Scientist: What surface does this nanobody cover on its target, a DUF6894 family protein from Neorhizobium xiangyangii?

Target: MLKYHFHIRGENGELDRDERGVEFETLDEAHAEAVRTAIEMVLARPAHFHDDERVFEITDPDGLVLREVPFKDVFRLE

Starting nanobody: EVQLVESGGGLVQPGGSLRLSCTASGMTGEILLMGWYRQAPGNQRELAATITSDGDINYADSVKGRFTISRDKNTVYLQMNSLKPEDTAVYYCHLLLLAEDGLVDVYWGQGTQVTVSS

Here is the predicted structure of the unmutated complex.
């Protein structure tokens, strides 16, 4: 189990930090949870599907960005 | 193959009513959201009304109190009352599906013209 932090970067570059973090066995599992959470957050604002510029930054406890999940990437484009 | 079948558009006088319907078929995933977006000439496509699988409803401010969205299984309805010339647009059925790989598939209908003539 490793701890991952799920920070949210907004369109103006501001960072909403996840100080607590969540433990997963793998980065792929943390990534899948970020995708599921992003879907829920996008669905809460359906008028903004096309212009949602938020991004999850998945980091280790030292702040190293391991993976980014743009909220718009939860949608499969043609 | 996913298909969306739209109906109910047309020409109506101001103050009149129309009822749009859209039936989805051929899905292999979970419906997350159905609804209607609209696009007037020269404008971007905008949300009119949506309903999620949990029953959460969202309306554009410009249609609140006049439009009512409802869903029965794979069919979504938009009851449009007190129509105004500003409601003139092509109305597109909108469908979001959760796929097996965890991504969201996006579908649009062919569009139904609604014209409110003064």
């Amino acid at each position: 189990m490793l701890k991952y932090h799920f920070h949210i970067r907004g369109e103006n570059g501001e960072l909403d930090r996840d100080e607590r973090g969540v433990e997963f066995e793998t980065l792929d599992e943390a990534h899948a949870e970020a995708v599921r959470t992003a879907i829920e957050m996008v669905l809460a604002r359906p008028a903004h599907f096309h212009d949602d510029e938020r991004v999850f930054e998945i980091t280790d406890p030292d702040g190293l960005v391991l993976r980014e999940v743009p909220f718009k990437d939860v949608f499969r484009l043609e | 193959e996913v298909q969306l079948v739209e109906s109910g558009g047309g020409l109506v006088q101001p103050g009149g009513s129309l009822r749009l319907s859209c039936t989805a078929s051929g899905m292999t995933g979970e419906i997350l959201l159905m609804g209607w977006y609209r696009q007037a000439p020269g404008n971007q496509r905008e949300l009119a009304a949506t309903i999620t699988s949990d029953g959460d409803i969202n309306y554009a401010d410009s249609v609140k109190g006049r439009f009512t969205i409802s869903r029965d299984k794979n069919t979504v309805y938009l009851q449009m009352n007190s129509l105004k010339p500003e409601d003139t647009a092509v109305y597109y059925c909108h469908l979001l599906l959760l796929a097996e790989d965890g991504l969201v598939d996006v579908y649009w209908g062919q569009g139904t013209q609604v014209t409110v003539s003064s």

Colleague: A largely hydrophobic patch, including helical I39 and L43, loop residues P46 and F49, and strand residues F75 and R76. Numbering is sequential along each chain, not by antibody convention. All structures and binding effects here are computed, so they may be mistaken.

Scientist: Mutations are always in the binder. How does L96F/L98Y/D101S/D105P fare? In CDR3, L96 touches target F49 and F75, L98 grazes I39, and both aspartates form salt bridges with R76.

Colleague: It is a large predicted loss, with no reliable binding arrangement. Removing both charges may contribute, as may proline's backbone constraint.

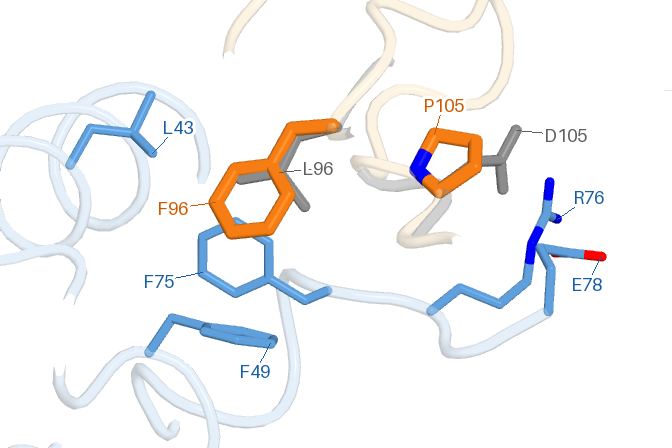
L96F and D105P near target F49, F75 and R76, with old side chains gray, new ones orange and target residues blue. Dashes in these pictures mark polar contacts in a single prediction; the description keeps to bonds found in a majority of the models.

Scientist: And N58H, in CDR2, where asparagine rests against target P46?

Colleague: It is predicted to be helpful and becomes the current lead. Histidine still touches P46, while binder Y37 loses its hydrogen bond to that residue and binder L47 leaves target A47. These contacts don't explain the gain.

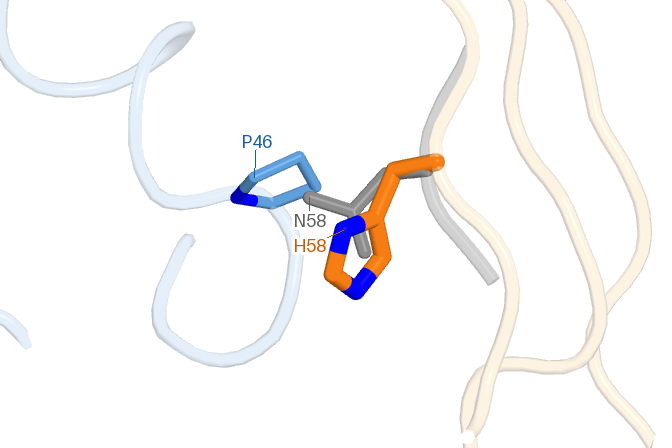
N58H beside target P46.

Scientist: What about L32I/T50R/L98M/D105G? L32, in CDR1, contacts target L43, T50 and L98 brush P46 and I39 respectively, and D105 pairs with R76.

Colleague: It comes out far behind in the prediction, without a dependable placement. The lost salt bridge or arginine's bulk could be responsible.

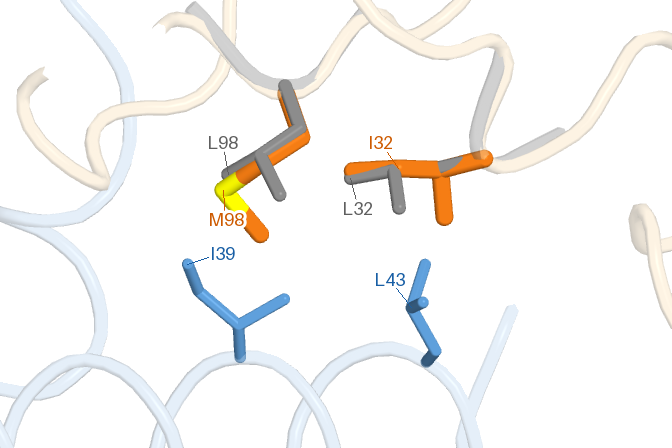
L32I and L98M overlaid on the earlier pose, near target I39 and L43.

Scientist: Take L32E/L33I/L103K/V106L. L32 and L33 touch target L43, L33 also F49, L103 meets V74 and R76, and V106 meets F75.

Colleague: The predicted effect is strongly negative, and the complex is uncertain. Two charges replace greasy contacts, and lysine might repel R76.

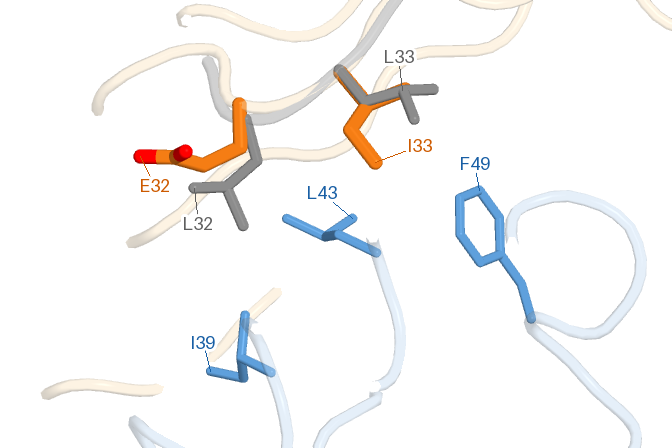
L33I and L32E overlaid on the earlier pose, near target I39, L43 and F49.

Scientist: What does L33G do alone, removing a side chain that meets target L43 and F49?

Colleague: It is predicted to bind more weakly. Glycine makes no lasting contact, and binder L96 loses target F75. In this setting, leucine probably supports the hydrophobic cluster.

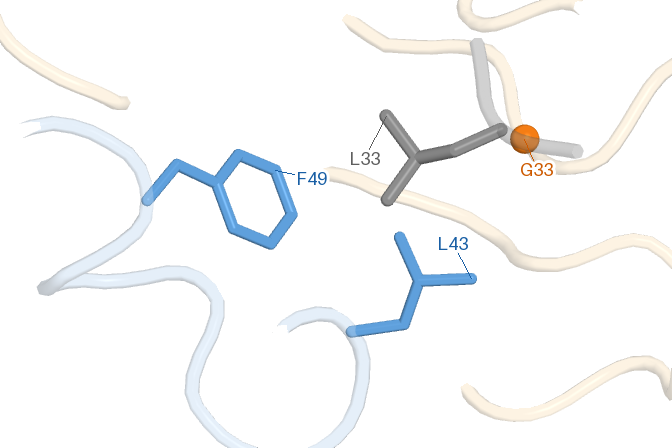
L33G near target L43 and F49.

Scientist: Consider L32F/T50S/H94N/L96Y. L32 touches target L43, T50 skims P46, H94 skims F49, and L96 lies against F49 and F75.

Colleague: It is predicted to be very harmful, with no trustworthy docking. Both candidates with an aromatic at 96 fall far behind, suggesting crowding, though each carries other mutations.

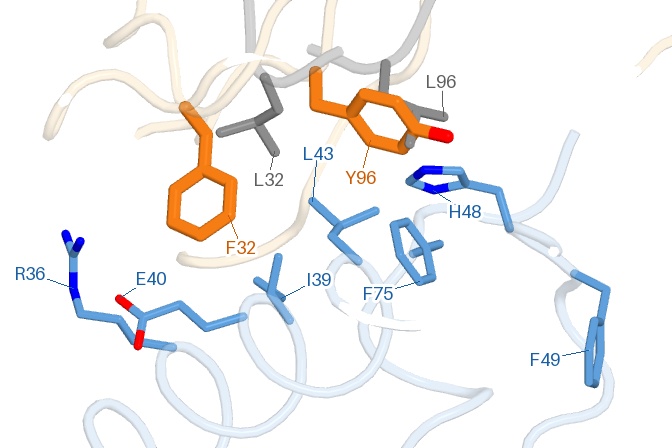
L96Y and L32F near target L43, F49 and F75.

Scientist: How about V104I? Valine contacts target I39 and F75, and its backbone hydrogen-bonds to those of V74 and R76.

Colleague: It is predicted to be harmless, and the current lead stays. Isoleucine keeps everything and adds side-chain contact with V74. Backbone pairing may matter more here than an extra carbon.

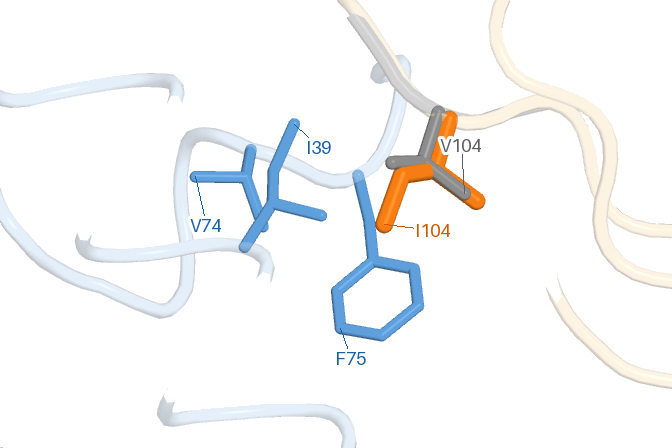
V104I among target I39, V74 and F75.

Scientist: And H58N/G102V/V104I/V106Q? H58 touches target P46, G102 grazes V35 and I39, V104 meets I39 and F75, and V106 meets F75.

Colleague: The prediction is about level, so nothing is kept. N58 and Q106 retain their partners, I104 adds V74, V102 also brushes R36, and binder Y37 regains its bond to P46. Small effects could be cancelling.

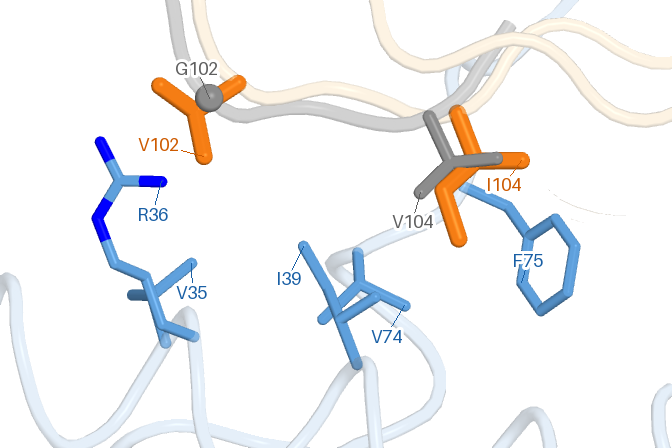
V104I and G102V near target V35, I39 and F75.

Scientist: What of D54G/L96I/E100D/V104A? D54 and E100 have no stable partners, L96 touches target F49 and F75, and V104 touches I39 and F75.

Colleague: This is a predicted gain, and all four carry forward. A104 keeps its contacts and backbone bonds, while I96 retains F75. Binder L33 loses F49, but V106 reaches it and adds a backbone bond to R76, and Y37 bonds to P46 again. CDR3 may sit closer to the target strand, though no single mutation can be credited.

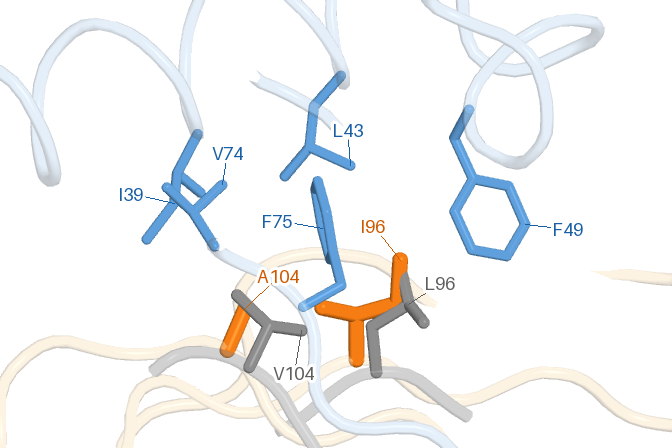
V104A and L96I near target I39, F49 and F75.

Scientist: Then H94L, where histidine now lies against target F49?

Colleague: It is predicted to bind more tightly and becomes the current lead. Leucine keeps that contact, binder H58 hydrogen-bonds to target A44's backbone, and binder D105 reaches E78. A nonpolar side chain plausibly suits the phenyl ring here.

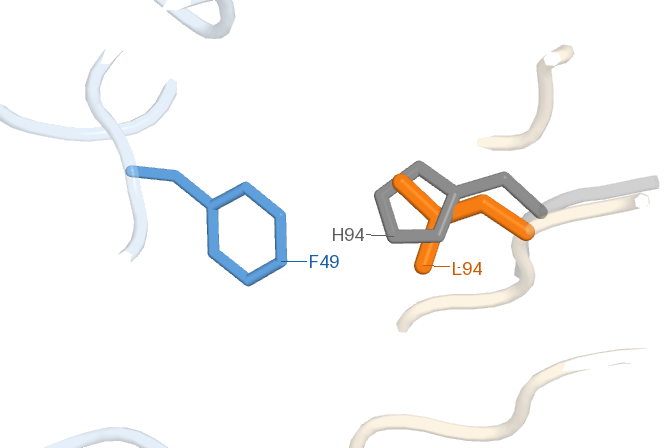
H94L beside target F49.

Scientist: How does L32E/L33R/I96L/L103S do? L32 and L33 contact target L43, I96 contacts F49 and F75, and L103 contacts V74 and R76.

Colleague: The predicted loss is large, and no convincing complex emerges. Charges beside L43 would be costly to bury, and serine offers less packing surface.

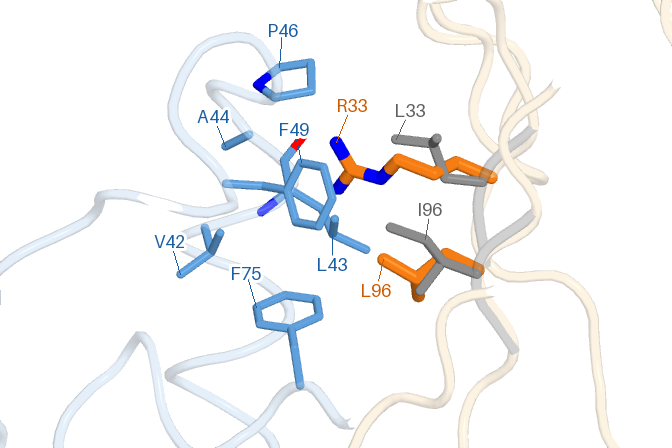
I96L and L33R overlaid on the earlier pose, near target L43, F49 and F75.

Scientist: What about G29S/E30P/L33G/L94H? G29 and E30 lack steady contacts, L33 touches target L43, and L94 touches F49.

Colleague: It comes out ahead in the prediction and is the new current lead. S29, P30 and G33 make no steady contacts, and H94 keeps F49. Binder L32 leaves target L43 and V106 leaves L77, but framework residues Y37, R45 and W108 gain target H50. Since L33G alone was unfavorable and H94L favorable, context evidently matters. Perhaps a reshaped CDR1 lets the framework approach.

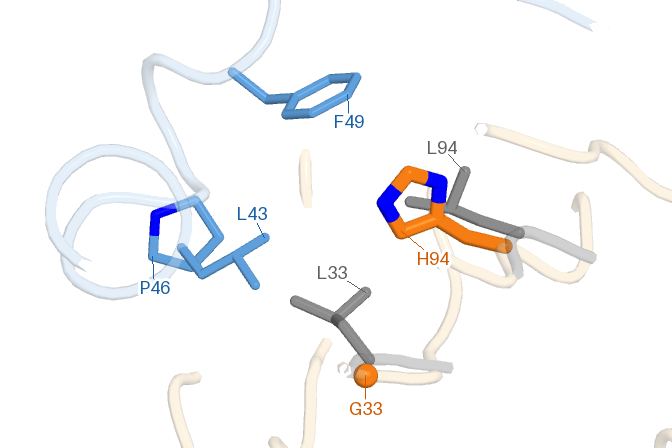
L94H and L33G near target L43, P46 and F49.

Scientist: Suppose we take P30E/H58N/I96L/A104V. P30 has no steady partner, H58 touches target A44 and P46, I96 spans L43, F49 and F75, and A104 meets I39 and F75.

Colleague: It is predicted to bind far more weakly. V104 keeps its contacts and E30 has none, but N58 loses A44, L96 holds only F49, and binder Y37 and R45 lose H50. Thinner hydrophobic packing is a likely contributor.

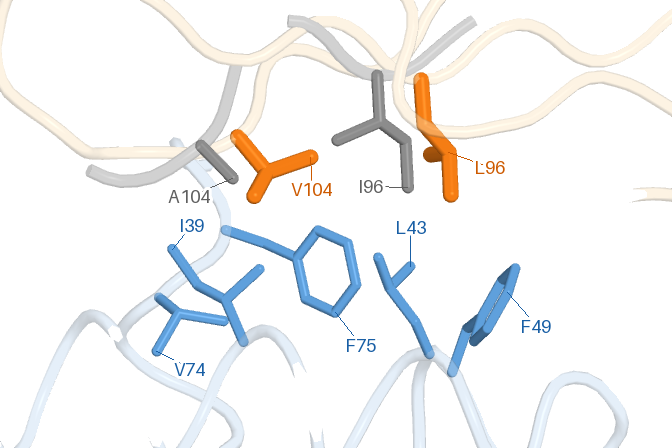
A104V and I96L near target L43, F49 and F75.

Scientist: And H58N alone? Histidine touches target A44 and P46 and hydrogen-bonds to A44's backbone.

Colleague: The predicted effect is neutral, and the current lead stands. Asparagine keeps only P46, and binder W108 loses F49. The A44 bond seems dispensable, so the previous loss probably involves the other mutations.

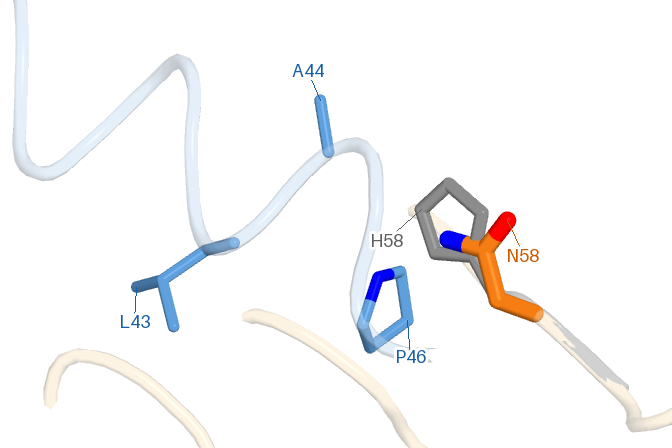
H58N near target A44 and P46.

Scientist: What happens with H58S/I96N/L103V/V106Y? H58 meets target A44 and P46, I96 spans L43, F49 and F75, and L103 meets V74 and R76. V106 touches F49, F75 and R76, with backbone bonds to R76 and E78.

Colleague: It is predicted to be very harmful, leaving the binding mode unclear. Asparagine brings polarity into the hydrophobic center, and tyrosine may not fit.

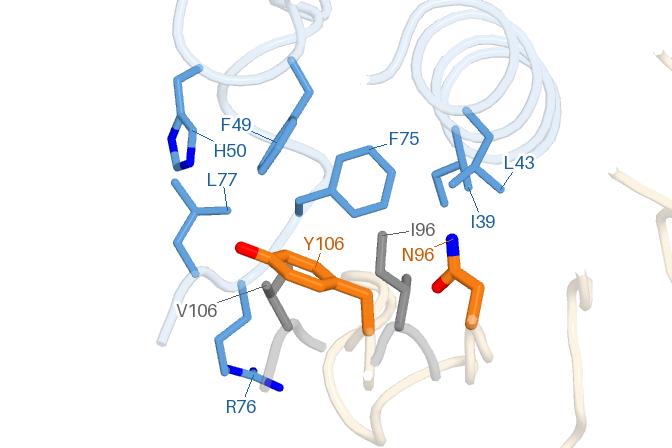
V106Y and I96N near target L43, F49 and F75.

Scientist: How about D101E/L103F/V106Y/Y107M? D101 pairs with target R76, L103 touches V74 and R76, V106 lies against F49, F75 and R76, and Y107 touches E78.

Colleague: It falls far behind in the prediction, with no credible placement. Added bulk may disrupt strand pairing, though V106Y never appears alone.

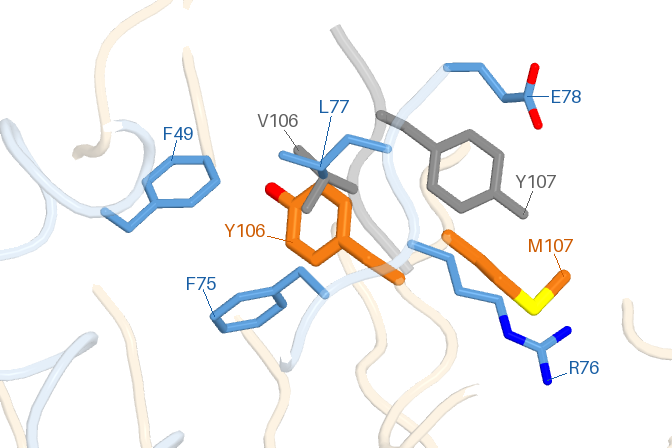
V106Y and Y107M near target F75, R76 and E78.

Scientist: Which design is best overall?

Colleague: The current lead, carrying G29S/E30P/L33G/D54G/N58H/L96I/E100D/V104A. It is predicted to bind far more tightly than the start, with a confidently modelled interface.

Final nanobody: EVQLVESGGGLVQPGGSLRLSCTASGMTSPILGMGWYRQAPGNQRELAATITSGGDIHYADSVKGRFTISRDKNTVYLQMNSLKPEDTAVYYCHLILLADDGLADVYWGQGTQVTVSS

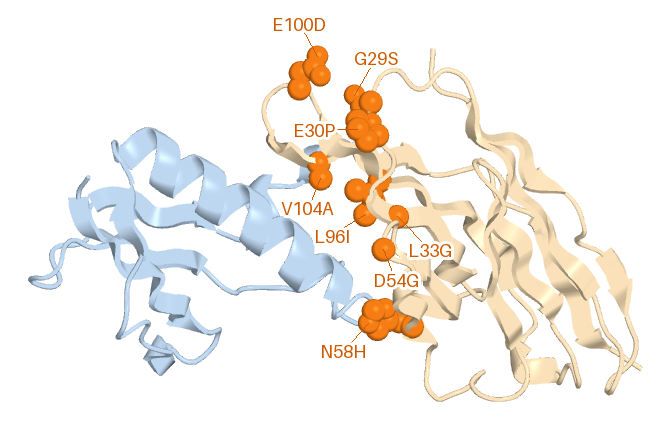
The final complex, with the target pale blue, the binder pale orange and side chains differing from the start as orange spheres.

Scientist: So what does this target want?

Colleague: The predictions favor compact hydrophobic side chains at binder 96, 104 and 106 against target I39, L43, F49 and F75, with CDR3's backbone pairing to V74, R76 and E78. They favor keeping L103, and D101 and D105 beside R76. Framework Y37, R45, L47 and W108 cover the target loop from P46 to H50, while the best choices at 33, 58 and 94 depend on context. They disfavor aromatic or polar residues at 96, tyrosine at 106, charges near L43 and loss of the aspartates, though these warnings all come from combined mutations.